Nanobody variants against zebrafish Protogenin A

The target is an Ig-like domain of Protogenin A from Danio rerio.

Target sequence: STFTQQPASIIVMEGSVARFTCKITATPPPIITWEFNRVTLPLATERITVLPSGVLQIQGVEQRDAGSYRCVAANIVSRRRSTEATLT

Starting nanobody, numbered sequentially along the chain: QVQLVESGGGLVQAGGSLRLSCAASGSISNIYDMGWYRQAPGKQRELVAAIARNGATAYGDFVKGRFTISRGNAKNTVYLQMNSLSVEDTAVYYCAALALTSTGILDTYWGQGTQVTVSS

Predicted starting complex, target first:
Amino acid sequence: STFTQQPASIIVMEGSVARFTCKITATPPPIITWEFNRVTLPLATERITVLPSGVLQIQGVEQRDAGSYRCVAANIVSRRRSTEATLT
Amino acid sequence: QVQLVESGGGLVQAGGSLRLSCAASGSISNIYDMGWYRQAPGKQRELVAAIARNGATAYGDFVKGRFTISRGNAKNTVYLQMNSLSVEDTAVYYCAALALTSTGILDTYWGQGTQVTVSS
Repeated sequence: STFTQQPASIIVMEGSVARFTCKITATPPPIITWEFNRVTLPLATERITVLPSGVLQIQGVEQRDAGSYRCVAANIVSRRRSTEATLT
Repeated sequence: QVQLVESGGGLVQAGGSLRLSCAASGSISNIYDMGWYRQAPGKQRELVAAIARNGATAYGDFVKGRFTISRGNAKNTVYLQMNSLSVEDTAVYYCAALALTSTGILDTYWGQGTQVTVSS
């Protein structure tokens, strides 16, 4: 399995929406989750959601959201991590 | 909190068969893949069989068509039919599940294991 799209670093204004995307092909089809500063994010909170497509969406960006993000593609056989992308 | 409970292990003669079962329970929002791994003393844990939520399967190379994984209708139970067993199949067999907890964390969970011993 390999990532066909790595997440890209972004610069966003406080209060706006940030989105990170990654794409990977694997068998069985993987589940996409995200890490912030190498700590796993829940799939959904009030402001932060992993959409069905695997896109990480951060609404109402705050200064505390600044940092390093990477996606994690997992199935029972393997777990693969993308390159890191920053939110500034 | 996800719990996996294996059953069906035991002592069997070479050439014989066993059927392993595993049920997942706990604070689970969703279960995706389920499967079986095994570990013999002094060896690394290795994949035996996996089944995705959509039914796609994968097997370790050593299985050579002897084992069949299947999944219960509710998707929280997995079975392993083991035929033509040999002494080399002796190991602790662990159920595994890729599961999403009610708090939104996706991780792989493991059972305590069930011993399979094949005598010559």

All structures and outcomes here are computed predictions, not laboratory measurements.

Round 1 tries D33Y/I105P. Binder Asp33 in CDR1 touches target Asn75 and Ile76, hydrogen-bonding to the latter's backbone, while binder Ile105 in CDR3 rests on target Pro42. Put simply, the pair is predicted to loosen binding and is dropped. No reliable pose emerges to show which edit is responsible.

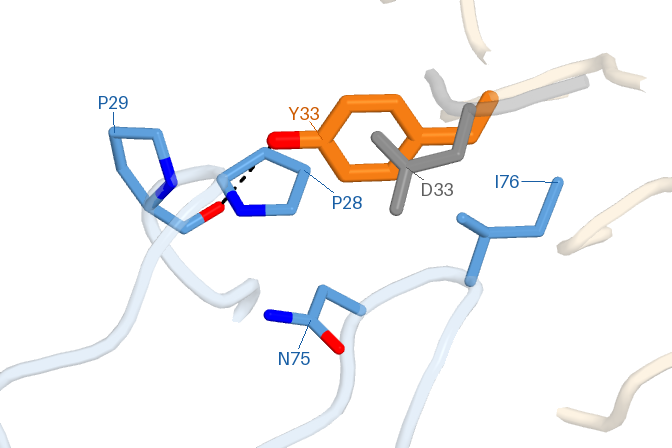
D33Y beside target Pro28, Pro29, Asn75 and Ile76, with the old side chain gray, the new one orange and target residues blue. In every panel, a dashed line is a polar contact in that particular model; the text follows the consensus of the predictions, so the two can differ.

Round 2 tries A58V in CDR2, where the alanine has no consistent target contact. When it is introduced, predicted binding improves, and the variant becomes the working design. Valine lies against target Thr27 and Pro28, probably adding enough nonpolar contact to outweigh a lost backbone hydrogen bond between binder Gly104 and target Leu43.

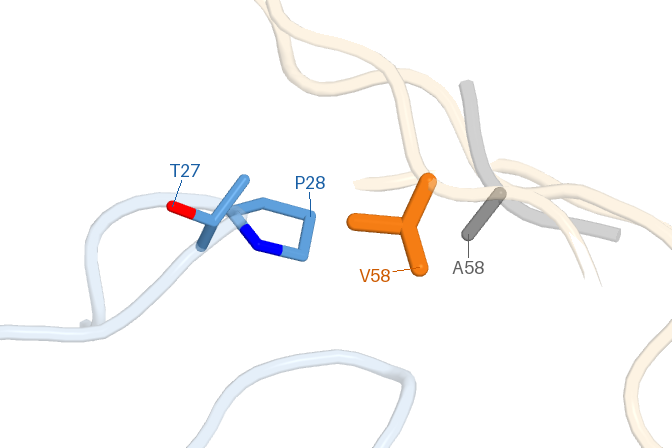
A58V beside target Thr27 and Pro28.

Round 3 tries A96F in CDR3, where the alanine sits against target Ile76. The variant is expected to bind far more weakly than the working design and is discarded. It cannot be placed with confidence, perhaps because the ring fills the space that target Ile76 needs.

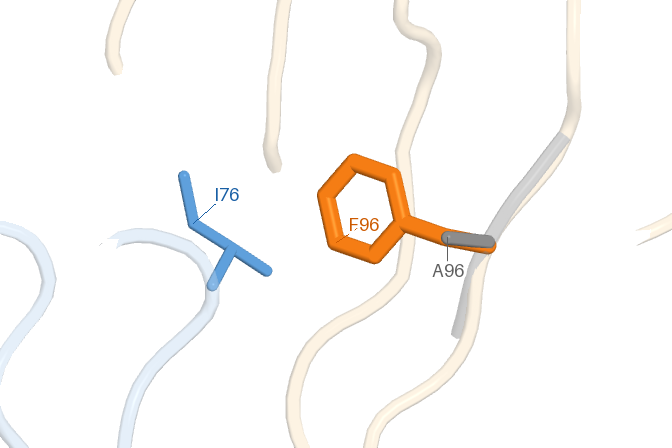
A96F beside target Ile76.

Round 4 tries D33E/D107W. Binder Asp33 now touches target Pro28 as well as Asn75 and Ile76, and binder Asp107 in CDR3 grazes target Arg79. The pair probably leaves binding looser, by prediction, and is not kept. Glutamate preserves the contacts and hydrogen bond, while tryptophan finds no steady partner. The cost could lie in the longer acid or in losing a negative charge near the arginine.

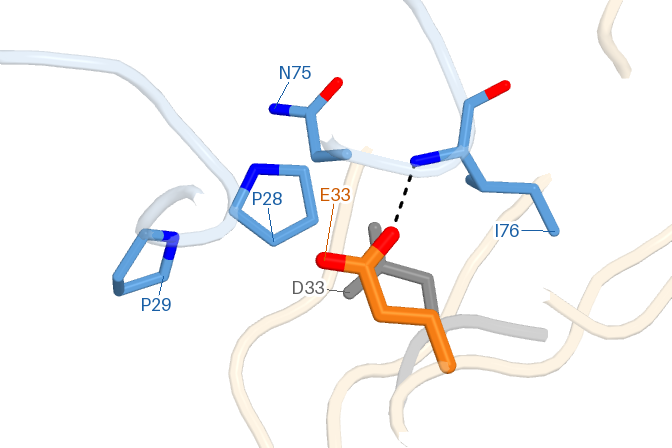
D33E beside target Pro28, Pro29, Asn75 and Ile76.

Round 5 tries G35M/L106I. Binder Gly35 in CDR1 lightly brushes target Ile76, and binder Leu106 in CDR3 covers target Ile31 and Thr33. In short, predicted binding is much weaker, and the working design stands. No dependable pose results. Methionine may crowd target Ile76, though its effect is not isolated.

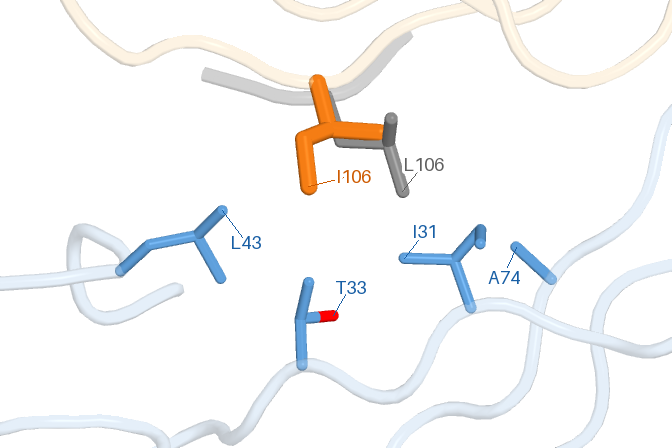
L106I overlaid on the working design's pose, with target Ile31, Thr33, Leu43 and Ala74.

Round 6 tries V58Q/L100F. Binder Val58 contacts target Thr27 and Pro28, and binder Leu100 in CDR3 contacts target Leu43. With both edits in place, predicted binding is essentially unchanged, so neither is kept. Phenylalanine also reaches target Ile31 and Thr33, whereas glutamine only skims the valine's former partners and target Val77. A gain and a loss may cancel.

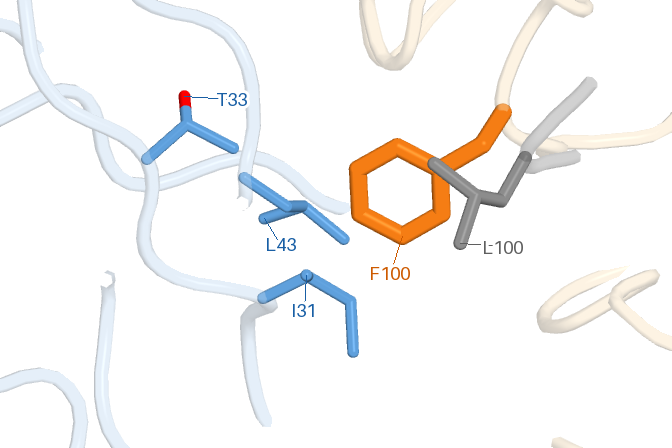
L100F beside target Ile31, Thr33 and Leu43.

Round 7 tries G35K/L98E. Binder Gly35 borders target Ile76, and binder Leu98 in CDR3 rests on target Ala74 and Asn75. The variant is expected to bind far more weakly and is dropped. Its placement is uncertain, but burying two charges near a largely nonpolar patch is plausibly costly.

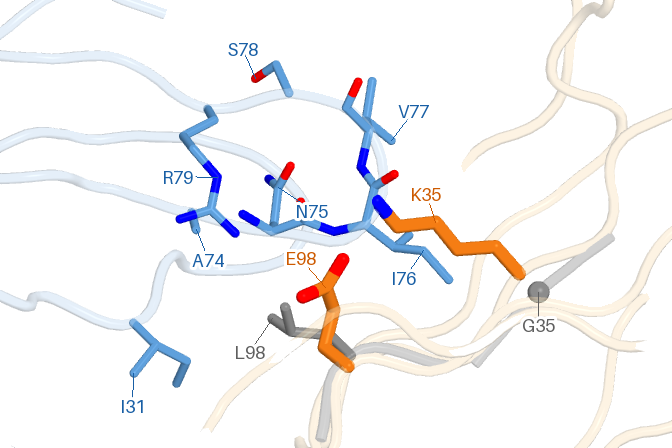
G35K/L98E overlaid on the working design's pose, with target Ile31 and Ala74 through Arg79.

Round 8 tries N54Q/A97P. Binder Asn54 in CDR2 just reaches target Pro29, as binder Ala97 in CDR3 does target Ile76. The prediction leaves this nanobody binding much less tightly, and both edits are set aside. There is no trustworthy pose to inspect. Proline, which restricts the backbone and lacks an amide hydrogen, may distort the base of CDR3.

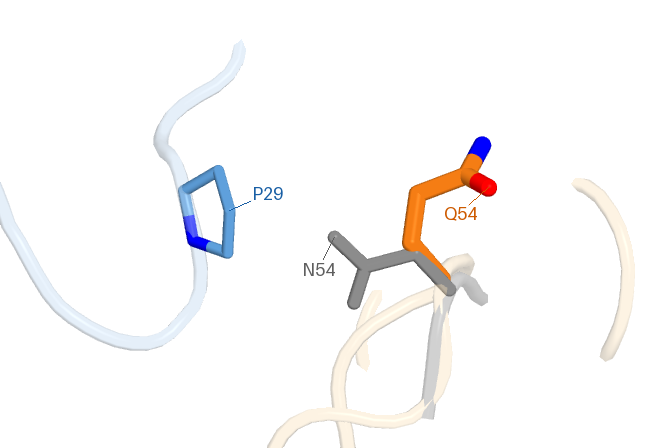
N54Q overlaid on the working design's pose, with target Pro29.

Round 9 tries V58I, replacing the valine that meets target Thr27 and Pro28. Put simply, the binder is predicted to stick about as before, so valine stays. Isoleucine meets the same residues, suggesting that its extra carbon adds little. The backbone bond from binder Gly104 to target Leu43 returns without evident benefit.

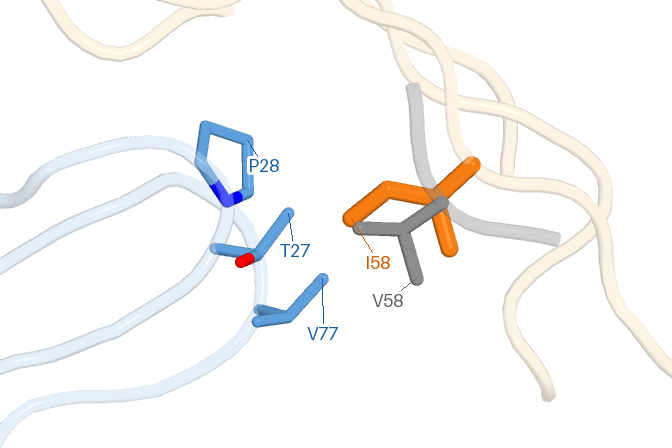
V58I beside target Thr27, Pro28 and Val77.

Round 10 tries D33F/V58A. Binder Asp33 bonds to the backbone of target Ile76, and binder Val58 touches target Thr27 and Pro28. When these edits enter the working design, computed binding weakens, and they are dropped. Phenylalanine adds contact with target Pro30 and Ile31, but both it and binder framework residue Tyr37 lack the earlier hydrogen bonds to target Ile76. Alanine reaches only target Pro28. Either loss could contribute.

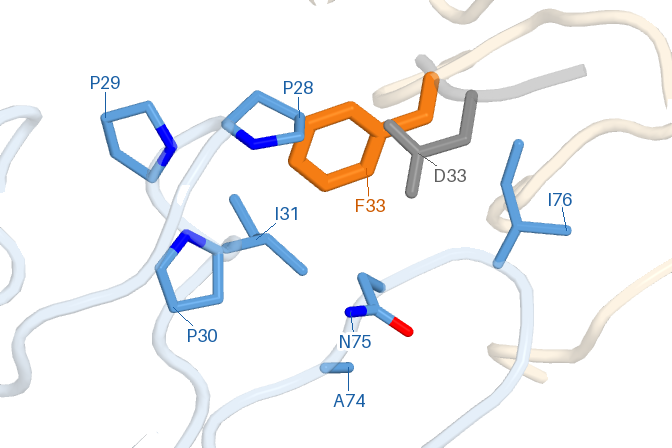
D33F beside target Pro28 through Ile31 and Ala74 through Ile76.

Round 11 tries D33Y alone, replacing the aspartate that touches target Pro28, Asn75 and Ile76. The variant is expected to bind more weakly and is not kept. Tyrosine reaches target Ile31 and bonds to the backbone of target Pro29, but the bonds from binder positions 33 and 37 to target Ile76 again vanish. That pair seems worth more than the added packing.

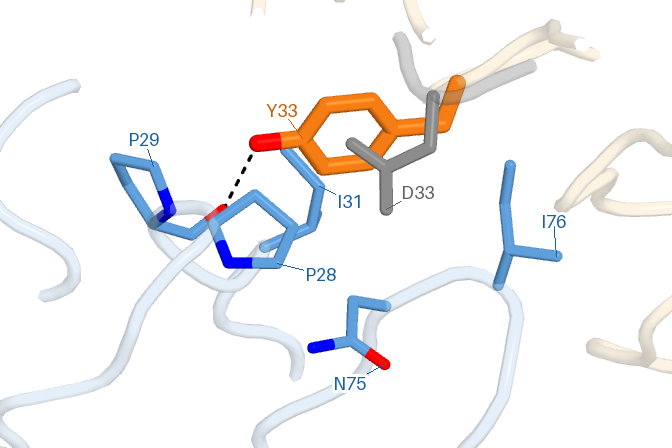
D33Y beside target Pro28, Pro29, Ile31, Asn75 and Ile76.

Round 12 tries Y32I/L106I. Binder Tyr32 in CDR1 lies on target Ile31, and binder Leu106 on target Ile31 and Thr33. The prediction has the nanobody binding more tightly, and both edits join the working design. Binder Ile32 keeps the tyrosine's partner. Binder Ile106 touches target Thr33, Ala74 and Arg79, with a backbone hydrogen bond to the arginine. Binder Leu98 also gains target Ile76, and binder Leu100 gains target Ile31 and Thr33. CDR3 appears better seated on the target's strands, although neither edit can take sole credit.

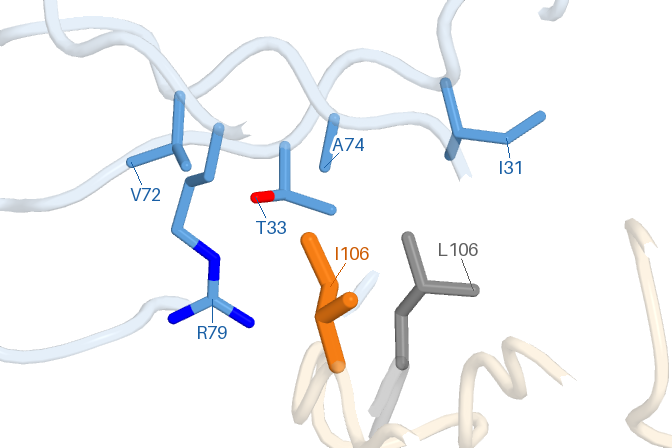
L106I beside target Ile31, Thr33, Val72, Ala74 and Arg79.

Round 13 tries V58H, where the valine currently rests on target Pro28. In short, predicted binding is looser, and valine remains. Histidine touches both target Thr27 and Pro28, so the contacts do not explain the decline.

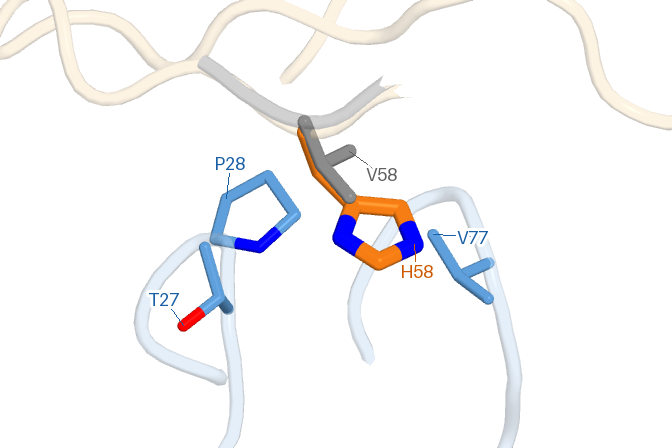
V58H beside target Thr27, Pro28 and Val77.

Round 14 tries L100K/I105R. Binder Leu100 spans target Ile31, Thr33 and Leu43, while binder Ile105 meets target Thr40. When the pair is introduced, modelled binding weakens, and it is discarded. Lysine holds no steady contact, arginine only grazes target Thr40, and binder Ser102 loses its backbone bond to target Leu43. Long, charged side chains probably suit this rather nonpolar surface poorly.

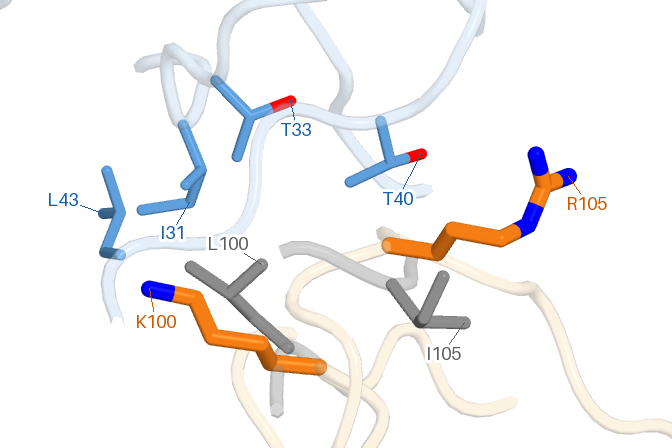
L100K/I105R with target Ile31, Thr33, Thr40 and Leu43.

Round 15 tries A97S/I106V. Binder Ala97 brushes target Ile76, and binder Ile106 engages target Thr33, Ala74 and Arg79. The variant is expected to bind far more weakly and is dropped. Serine keeps the faint contact, but valine touches only target Ile31 and Thr33 and lacks the backbone bond. Binder Leu100 also loses packing. The shorter side chain may unseat CDR3, and a regained salt bridge between binder Asp107 and target Arg79 does not compensate.

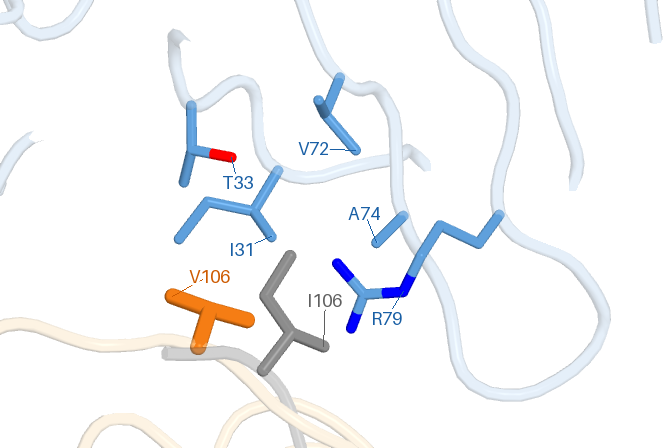
I106V beside target Ile31, Thr33, Val72, Ala74 and Arg79.

Round 16 tries T101Y in CDR3, where the threonine grazes target Leu43. By prediction, the edit leaves binding tighter, and it enters the working design. Tyrosine also only grazes that leucine, while binder Leu100 loses target Thr33 and binder Ile105 loses target Thr40. These contacts do not account for the gain.

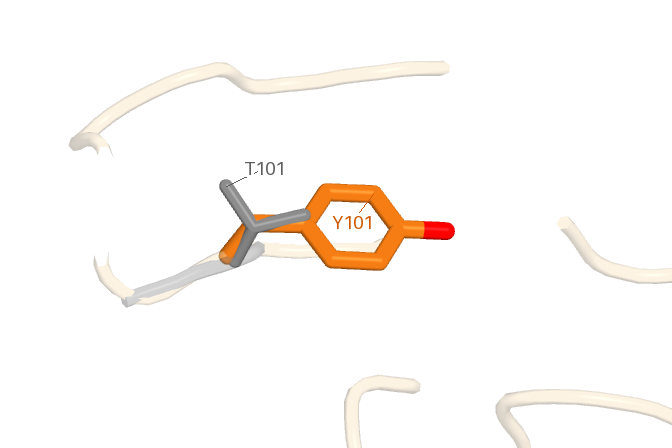
T101Y, with no target residue near enough to draw.

Round 17 tries A56V in CDR2, where the alanine just reaches target Pro29. Put simply, predicted binding is about the same, and alanine stays. Valine sits more fully against the proline, but that contact seems to add little.

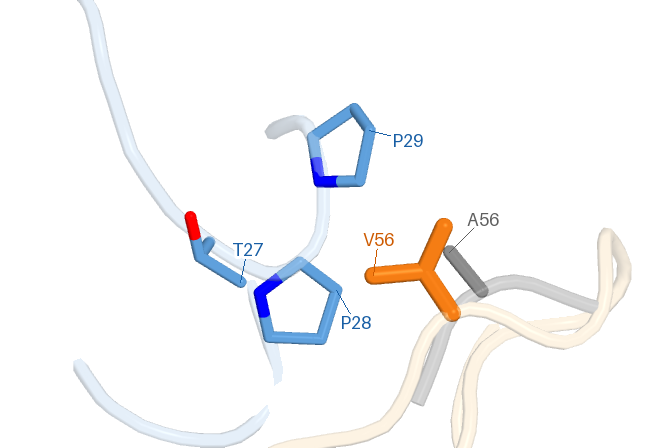
A56V beside target Thr27, Pro28 and Pro29.

Round 18 tries T103G/I106T in CDR3. Binder Thr103 skims the target loop from Thr40 to Leu43, and binder Ile106 contacts target Ile31, Thr33, Ala74 and Arg79. When both are introduced, predicted binding falls sharply, and neither is kept. Binder Thr106 retains the backbone bond to target Arg79 but loses the packing, suggesting that the bond alone is insufficient. Glycine may also make the loop too flexible.

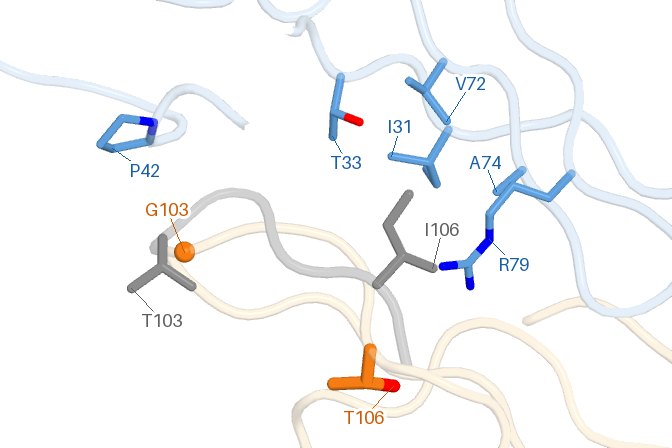
T103G/I106T with target Ile31, Thr33, Pro42, Val72, Ala74 and Arg79.

The best design carries Y32I/A58V/T101Y/L106I. It has a confidently modelled interface and is predicted to bind far better than the start.

Final sequence: QVQLVESGGGLVQAGGSLRLSCAASGSISNIIDMGWYRQAPGKQRELVAAIARNGATVYGDFVKGRFTISRGNAKNTVYLQMNSLSVEDTAVYYCAALALYSTGIIDTYWGQGTQVTVSS

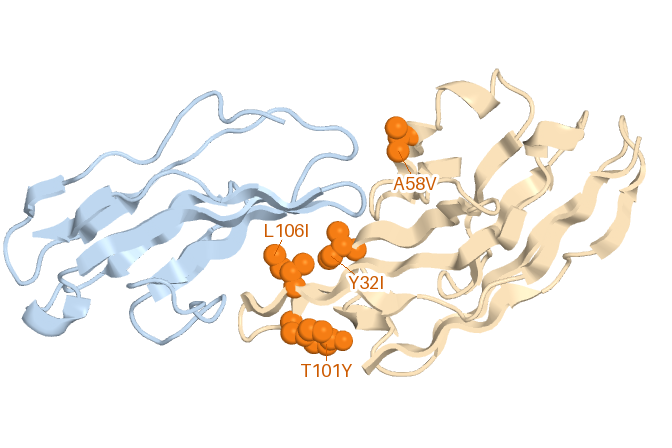
The final complex, with the target pale blue, the binder pale orange and side chains that differ from the start as orange spheres.

The predictions favor a binder that surrounds target Ile76. Binder Asp33 and Tyr37 hydrogen-bond to its backbone, while a small Ala96 and a nonpolar Leu98 fit against it. Across the target's strands, the favored binder residues are aliphatic: Ile106 spans target Ile31, Thr33, Ala74 and Arg79, and binder Ile32 and Leu100 add cover on target Ile31. Valine or isoleucine at binder position 58 suits target Thr27 and Pro28. Binder Ser102 makes a backbone bond to target Leu43, and tyrosine is favored at binder position 101 for unclear reasons.

The predictions disfavor aromatic rings at binder positions 33 and 96, and histidine at 58. Less certainly, because these edits come only in pairs, they argue against long side chains at 35, proline or serine at 97, charges at 98, 100 and 105, and valine or threonine at 106.